# A nanobody against a winged helix-turn-helix regulator

A tyrosine on a loop, set among helical stretches bearing acidic side chains and leucines, marked the site studied here. The target was a winged helix-turn-helix transcriptional regulator from a Phycisphaerae bacterium, and the binder was a 120-residue nanobody. None of these binders was made or assayed, so all structures and binding effects are predictions.

Target sequence: MKPSRRERNSAAGVQPIVARRGHQGGADEFAMIFVALGESTRLAIMQLLPRQAVCKDMYNVVELAQELGLTQPTVSHHLKLLREARLVKCRRQCNSLYFYVNQPAVLRWMAETKKRFGCC

Starting nanobody: QVQLQESGGGLVQAGGSLRLSCAASGSTSSIKAMGWYRQAPGKEREFVAGITFGDRTAYADSVKGRFTISRDNDTVYLQMNSLKPEDTAVYYCAASSRFSIRRRELIDYWGQGTQVTVSS

A model of the two together, with the target as the first chain:
Amino acid sequence: MKPSRRERNSAAGVQPIVARRGHQGGADEFAMIFVALGESTRLAIMQLLPRQAVCKDMYNVVELAQELGLTQPTVSHHLKLLREARLVKCRRQCNSLYFYVNQPAVLRWMAETKKRFGCC
Amino acid sequence: QVQLQESGGGLVQAGGSLRLSCAASGSTSSIKAMGWYRQAPGKEREFVAGITFGDRTAYADSVKGRFTISRDNDTVYLQMNSLKPEDTAVYYCAASSRFSIRRRELIDYWGQGTQVTVSS
Repeated sequence: MKPSRRERNSAAGVQPIVARRGHQGGADEFAMIFVALGESTRLAIMQLLPRQAVCKDMYNVVELAQELGLTQPTVSHHLKLLREARLVKCRRQCNSLYFYVNQPAVLRWMAETKKRFGCC
Repeated sequence: QVQLQESGGGLVQAGGSLRLSCAASGSTSSIKAMGWYRQAPGKEREFVAGITFGDRTAYADSVKGRFTISRDNDTVYLQMNSLKPEDTAVYYCAASSRFSIRRRELIDYWGQGTQVTVSS
């Protein structure tokens, strides 16, 4: 009989809950979202963009620049940072890129925030 | 249902000042932006100034440096300085459930308008 009280305790599936590969990757992605949203222009872009790829609601770089009173290169820079954080998606239409919010990613980030920092 | 009530219009000589007010009432919790459009006789209604409820402001090029938009809760104000005869129009308060007011097609609510007349 190999199983003993000690072996049963150590072999009973008690593994340290150390950050799994997915959790470590999620932790990096989690922090990157806060970095991406920690700037007022990027917050304004996230508020302007639709949560779904609806043609009448989406913006291209020119339209965002007009709305925000910024240059196109400045807007493109901010959109690049938001895309790298996976917070926005784009769709090509008529030789132009149009942008919308990656709503599933935002919802996952909100849920993770509540999980880590929520009290109840 | 949201109601918008403008006030403060009138007759003023060129170089003078006026302050417009627009109070929103009713189901105002959905409003994300408010602002002003104007319509001169024989012309289309055009954007003048807007403010989001994150306090981002925008101005038409023709009024930059002369007009200032501000907000106190559900009331927006337009301080109009250095008025020109070309500013003569009916001024309409506008409100949107989106964080944009530059895009006329996204405006959900309109006021009845207040006349501003600038004499030379």

Residues are numbered sequentially along each chain, without an antibody numbering scheme. Every replacement was made in the binder, and each variant was built on the parent sequence, meaning the best design up to that point.

## The CDR2 and CDR3 loops across the site

The first variant was Arg56→Gly + Arg98→Asn + Leu106→Arg. Binder Arg56 had formed a salt bridge with target Glu67, Arg98 had formed one with target Asp57, and Leu106 had grazed target Asp57 and Tyr59. Of the two sequences, the parent was the better predicted binder. The variant could not be placed reliably on the target. Lost charge pairing was a plausible cause, though the replacements were not separated.

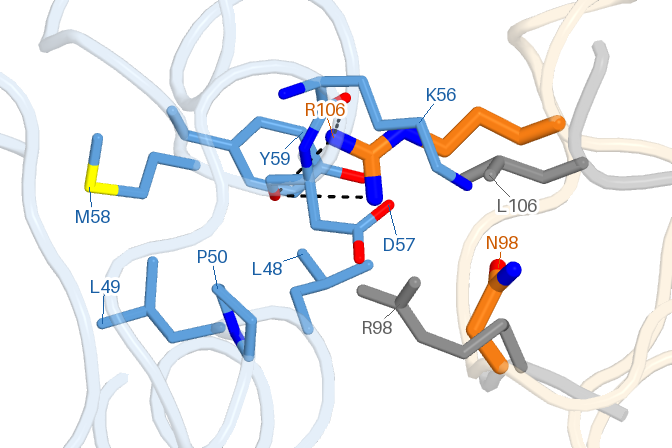
Leu106→Arg and Arg98→Asn near target Leu48, Asp57 and Tyr59, with old side chains gray, new ones orange and target residues blue. Here and below, any dashes link polar atoms that lie close in one sampled model; the text follows the consensus of the predictions, so the two can differ.

Phe99→Leu changed a ring that had rested against target Gln47. In the model, it left the binder less sticky toward the target. No dependable pose emerged, which suggested that a flat aromatic face suited this helix better than a branched aliphatic group.

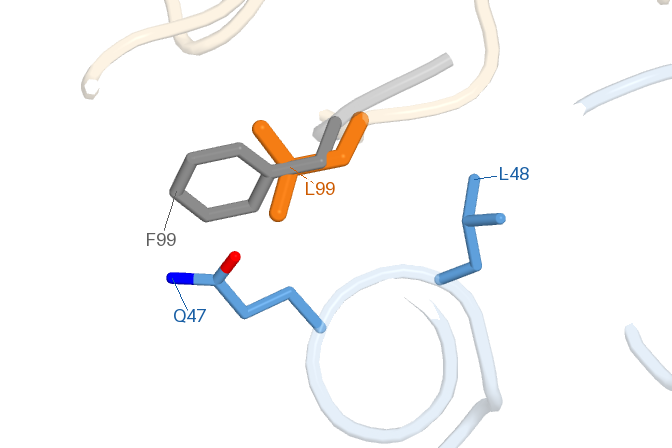
Phe99→Leu beside target Gln47 and Leu48.

Next came Ser100→Asp + Arg103→Gly + Leu106→Ser. Ser100 had hydrogen-bonded to target Tyr59 and Glu67, Arg103 had bonded to the target's Lys56 backbone and lain against Tyr59, and Leu106 had made only light contact. The prediction was a probable impairment. The binding mode was unresolved, but a carboxylate beside target Glu67 could have been repelled.

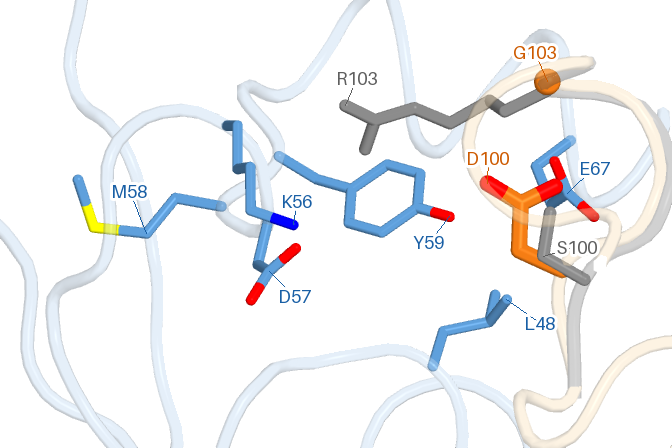
Arg103→Gly and Ser100→Asp, overlaid on the parent pose near target Lys56, Tyr59 and Glu67.

## CDR3 around target Asp57 and Tyr59

In Phe53→Trp + Phe99→Tyr + Glu105→Arg, only Phe99 had held a steady contact, with target Gln47. When these replacements entered the parent sequence, predicted binding improved, and all were carried forward. Tyr99 kept the packing, while Trp53 found no steady partner. Arg105 formed a salt bridge with target Asp57, lay against target Lys56 and hydrogen-bonded to its backbone. Binder Arg102 and Arg103 also gained salt bridges to target Glu67 and Glu63, respectively. Reversing a charge near an acidic residue seemed the likeliest benefit, though it was not isolated.

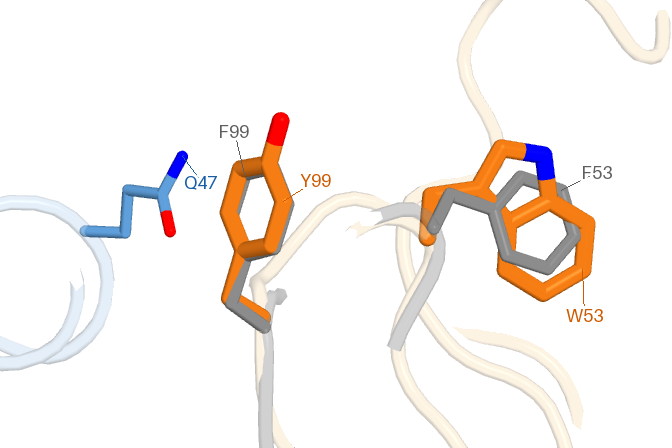
Phe99→Tyr and Phe53→Trp, shown with target Gln47.

Leu106→Tyr replaced the side chain that had brushed target Asp57 and Tyr59. The computed consequence for complex formation was a gain, and Tyr106 joined the parent sequence. It only skimmed target Lys56, Asp57 and Tyr59. Meanwhile binder Arg98 lost its bond to the target's Leu48 backbone, Arg102 lost its salt bridge, and Arg105 approached the like charge of target Lys56. These contacts did not explain the gain.

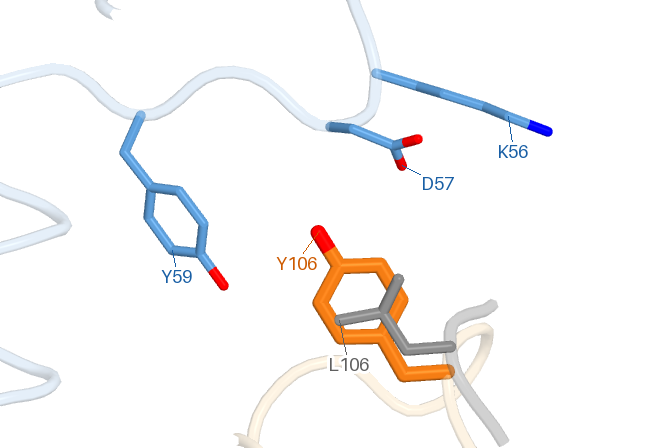
Leu106→Tyr beside target Lys56, Asp57 and Tyr59.

## CDR3 between target Lys56 and Glu67

Ser100→Ala removed a hydroxyl that had hydrogen-bonded to target Glu67. Between parent and variant, the parent was by far the better predicted binder. Ala100 made only faint contact with target Leu48, Tyr59 and Glu67, although binder Tyr106 gained packing against target Tyr59 and a bond to the Asp57 backbone. In this background, the serine's bond apparently mattered more than those additions.

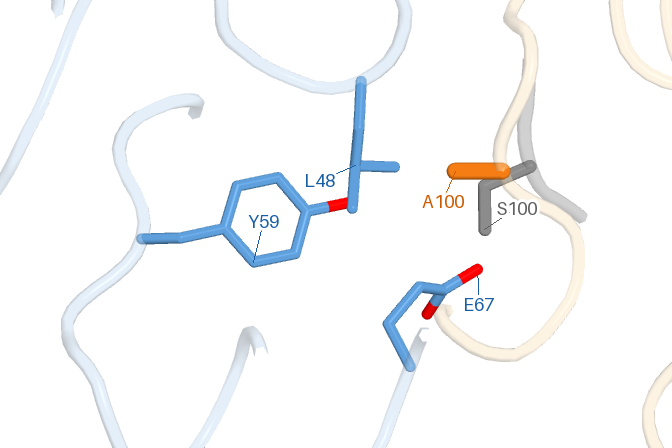
Ser100→Ala among target Leu48, Tyr59 and Glu67.

The next variant was Gly54→Asp + Arg98→Ile + Ser100→Gly + Tyr106→Leu. Arg98 had paired with target Asp57 and Ser100 with target Glu67, while Tyr106 had touched lightly and Gly54 had lacked a steady partner. Together the replacements weakened the modelled hold on the target. The pose shifted, with Ile98 against target Gln47 and Leu48, Leu106 against Leu48, and the binder's backbone bonding to target Glu67. The new hydrophobic packing probably did not make up for the lost salt bridge and the departure of binder Tyr99 from target Gln47.

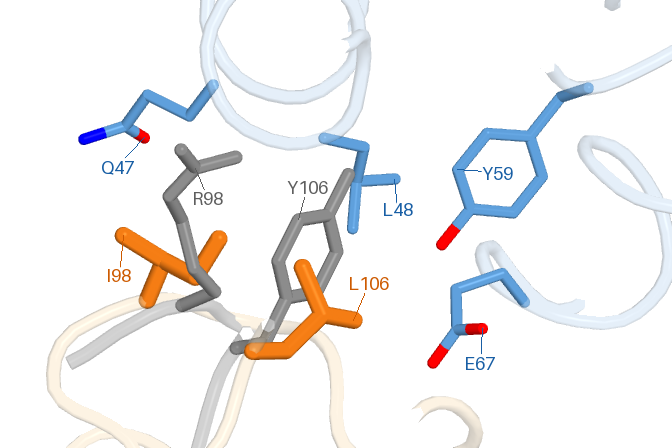
Tyr106→Leu and Arg98→Ile near target Gln47, Leu48 and Tyr59, with the parent overlaid on the new pose.

Arg103→Gln altered a residue that had hydrogen-bonded to the target backbone at Lys56, Asp57 and Met58, rested on Tyr59 and formed a salt bridge with Glu63. A severe impairment was predicted. No reliable complex was found. Glutamine, shorter and neutral, presumably could not link the target's loop to Glu63 as the guanidinium group had.

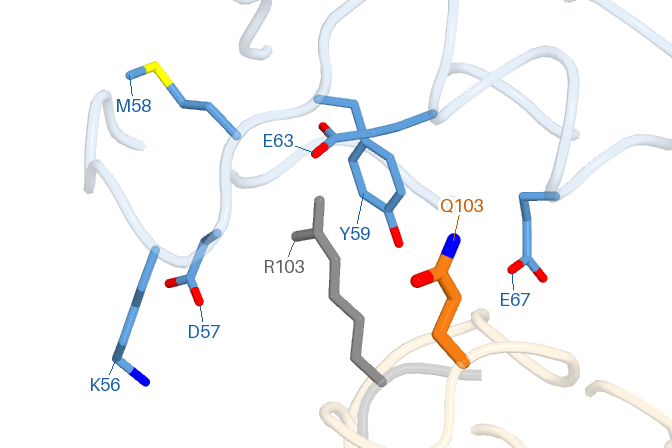
Arg103→Gln beside target Lys56, Asp57, Met58, Tyr59 and Glu63.

Arg98→Ile + Ser100→Gly + Arg105→Ser + Tyr106→Asn changed the arginines paired with target Asp57, the serine bonded to target Glu67 and the lightly touching tyrosine. With this set introduced, predicted binding declined sharply. In a shifted pose, Asn106 hydrogen-bonded to target Tyr59, but Ile98 and Gly100 scarcely reached the target and Ser105 had no steady contact. Losing the positive partners of target Asp57 was a likely contributor.

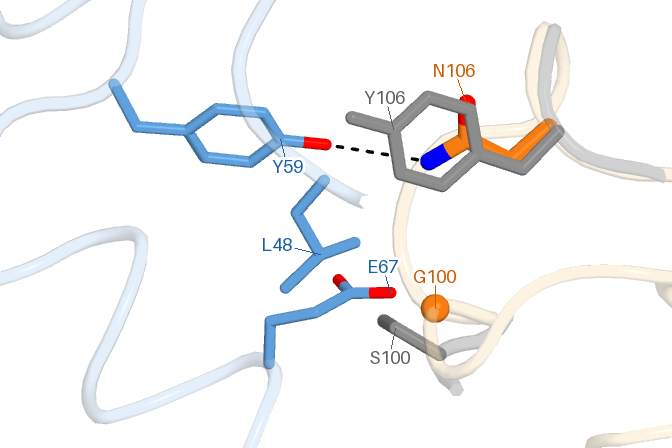
Tyr106→Asn and Ser100→Gly near target Leu48, Tyr59 and Glu67, with the parent overlaid on the new pose.

Arg98→Phe + Arg103→Ser + Tyr106→Phe followed. Arg98 had engaged target Asp57, Arg103 had spanned from the target's Lys56 backbone to Glu63, and Tyr106 had grazed target Tyr59 and its neighbors. The expected effect on complex formation was a large loss. The variant had no trustworthy pose, plausibly because neither phenylalanine nor serine could supply arginine's charge.

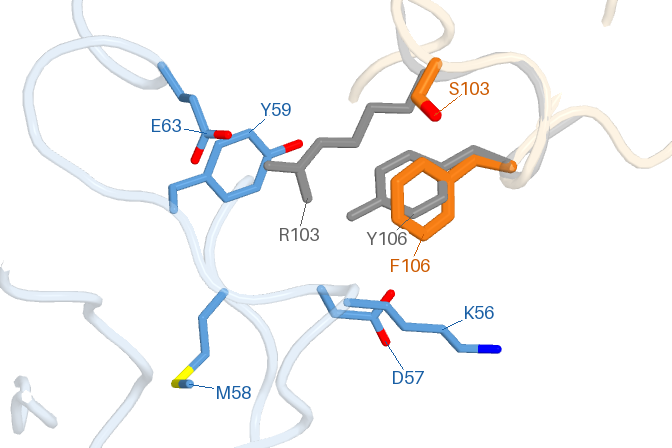
Arg103→Ser and Tyr106→Phe, overlaid on the parent pose near target Asp57, Tyr59 and Glu63.

In Arg56→Glu + Tyr99→His + Arg105→Asn, binder Arg56 had contacted the target's Glu67 backbone and Leu68, Tyr99 had leaned on target Gln47, and Arg105 had held target Lys56 and Asp57. Of the pair, the parent was predicted to bind far better. The variant's placement was uncertain. Removing positive charges and adding a negative one probably suited this acidic surface poorly.

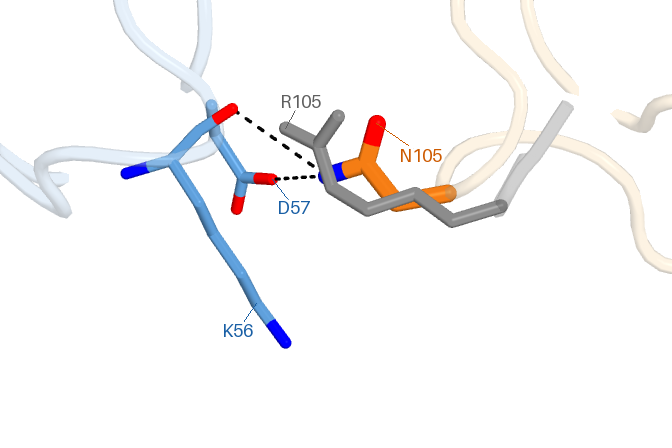
Arg105→Asn beside target Lys56 and Asp57.

Ser100→Val + Arg103→Leu + Tyr106→Asp replaced the serine bonded to target Glu67, the arginine lying across target Tyr59 and the tyrosine skimming it. In the model, the binder became neither more nor less sticky, and the parent sequence was retained. The pose moved: Val100 packed against target Glu67, Leu103 against target Tyr59, Glu63, Gln66 and Glu67, and Asp106 hydrogen-bonded to target Tyr59. This new packing appeared to offset the lost polar contacts, so Arg103 was dispensable in at least one other arrangement.

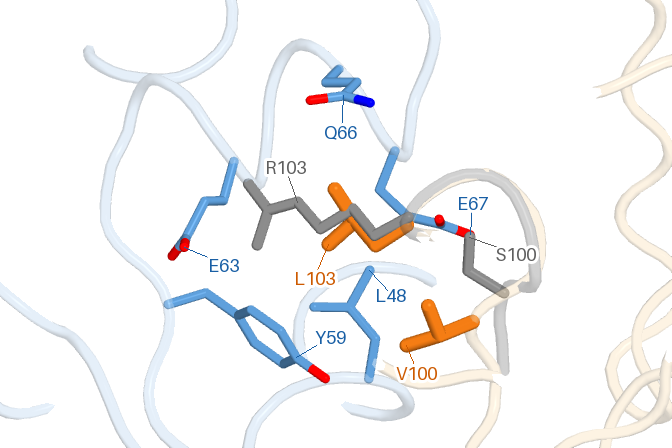
Arg103→Leu and Ser100→Val near target Tyr59, Glu63, Gln66 and Glu67, with the parent overlaid on the new pose.

Arg98→Ile + Ser100→Gly + Arg105→Ser revisited the partners of target Asp57 and Glu67, this time keeping Tyr106. The calculation pointed to a major impairment. No pose could be assigned with confidence. Because these replacements fared badly with or without Asn106, the asparagine was not needed to explain the earlier decline.

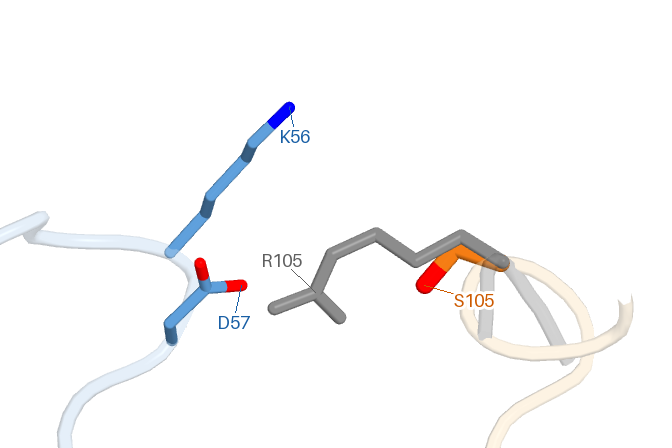
Arg105→Ser, overlaid on the parent pose beside target Lys56 and Asp57.

## CDR2 and CDR3 along the target helices

In Thr52→Leu + Gly54→Asp + Ala58→Thr + Ser100→Ala, the first two positions had lacked steady contacts, binder Ala58 had grazed target Glu67, and Ser100 had bonded to it. On adding these replacements, predicted binding improved, and the variant became the parent sequence. Thr58 hydrogen-bonded to the target's Gln66 backbone, and both Thr58 and Ala100 packed against target Glu67. Leu52 brushed target Glu67 and Leu68, while Asp54 had no steady partner.

Binder Arg56 moved from target Glu67 and Leu68 to the Ser40 backbone and Ala44, which binder Tyr99 now also reached. Ala100 had been very costly alone, so the rearranged CDR2 contacts probably either compensated for it or changed what that position needed.

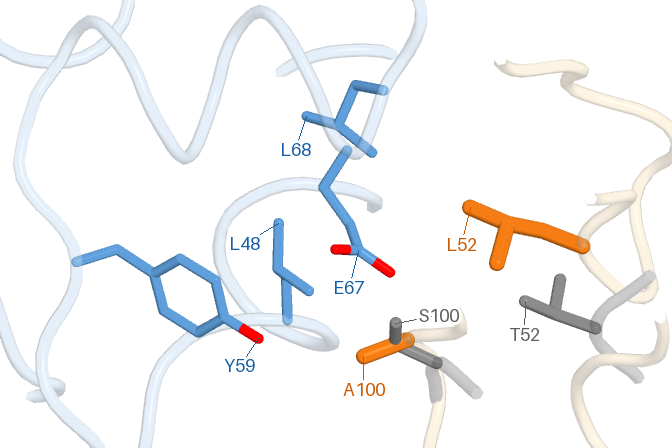
Ser100→Ala and Thr52→Leu near target Leu48, Tyr59, Glu67 and Leu68.

Thr28→Ile + Trp53→Ser + Ile101→Phe reached into CDR1 as well. Thr28 had no steady contact, Trp53 had by then acquired a hydrogen bond to target Gln47, and the Ile101 backbone had bonded to target Glu67. The modelled result for complex formation was a gain, and all three were kept. Phe101 preserved the backbone bond, Ile28 and Ser53 had no steady partners, and binder Ala100 lost its packing. The contacts offered no clear reason for the improvement.

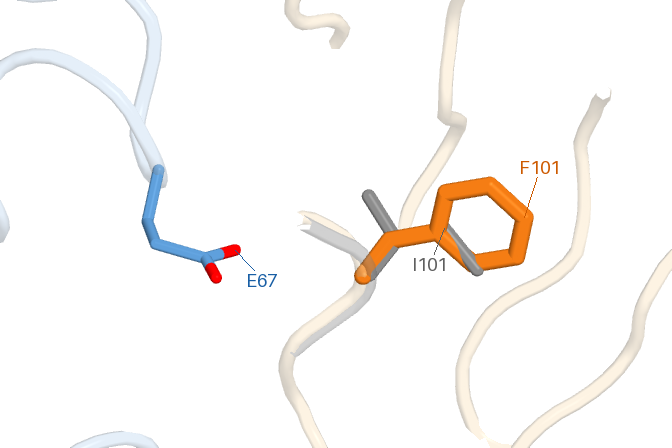
Ile101→Phe beside target Glu67.

The next variant was Arg56→Met + Tyr99→Ile + Arg102→Lys. Binder Arg56 had contacted target Ser40 and Ala44, Tyr99 had covered target Ala44, Gln47 and Leu48, and Arg102 had lain along target Gln66 and Glu67. Of the two, the parent was much the stronger predicted binder. The variant gave no dependable pose. As with Leu99, losing the aromatic ring may have hurt, though either arginine replacement could also have contributed.

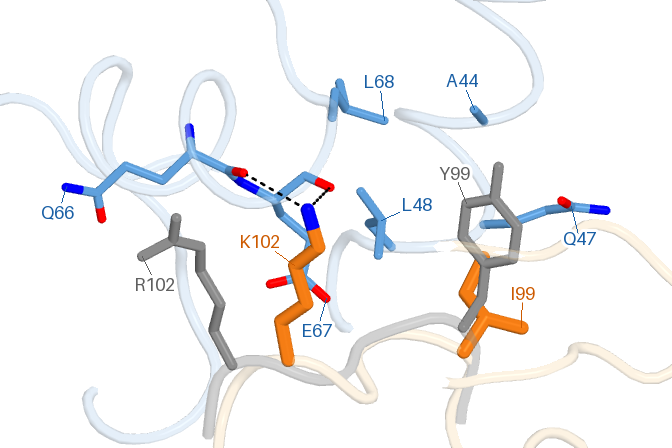
Arg102→Lys and Tyr99→Ile near target Ala44, Gln47, Leu48, Gln66 and Glu67.

Thr58→His changed the binder residue bonded to the target's Gln66 backbone. It made the binder far less sticky in the model. No reliable placement emerged. Since both alanine and threonine had been accommodated here, the imidazole ring was perhaps too bulky for the end of the target helix.

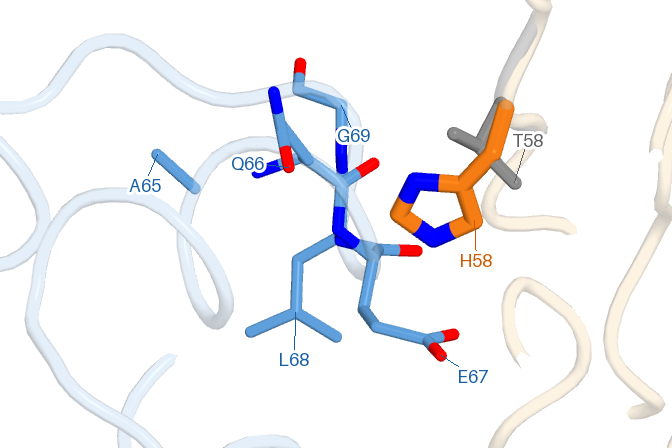
Thr58→His, overlaid on the parent pose near target Gln66, Glu67 and Leu68.

## The whole interface

The best design was the parent sequence established by Thr28→Ile + Trp53→Ser + Ile101→Phe. It also carried Leu52, Asp54, Thr58, Tyr99, Ala100, Arg105 and Tyr106 from earlier variants. Its interface was modelled with confidence, and it was predicted to bind far better than the starting nanobody.

Final nanobody: QVQLQESGGGLVQAGGSLRLSCAASGSISSIKAMGWYRQAPGKEREFVAGILSDDRTTYADSVKGRFTISRDNDTVYLQMNSLKPEDTAVYYCAASSRYAFRRRRYIDYWGQGTQVTVSS

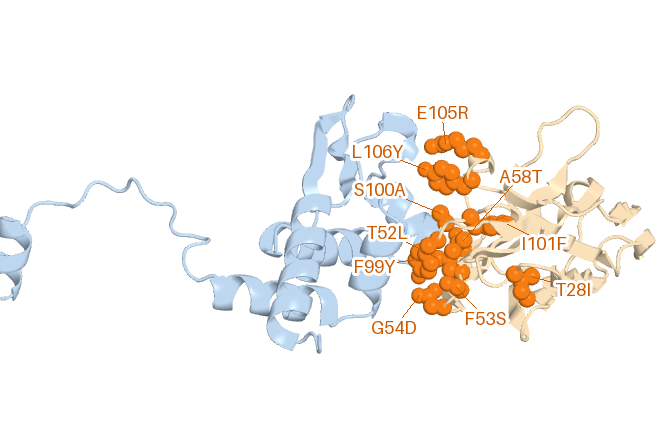
The final complex, with the target pale blue, the binder pale orange and side chains that differ from the start as orange spheres.

The predictions favored a positively charged CDR3 against this acidic site. Binder Arg98 and Arg105 paired with target Asp57, to which binder Tyr106 also hydrogen-bonded in the final model. Binder Arg103 lay across target Tyr59, linking the target backbone from Lys56 to Met58 with Glu63.

Along the helices, the predictions favored an aromatic ring at binder position 99, over target Ala44, Gln47 and Leu48, and a small hydrogen-bonding side chain at binder position 58, beside target Gln66. Binder Arg56 reached target Ser40 and Ala44, while the backbone of binder residues 101 and 102 held target Glu67.

The models generally disfavored stripping out the arginines, placing an aliphatic residue at binder position 99 or putting histidine at 58. Some preferences depended on context: alanine at binder position 100 was favored only alongside CDR2 changes, and leucine at 103 broke even in a shifted pose with two neighboring replacements.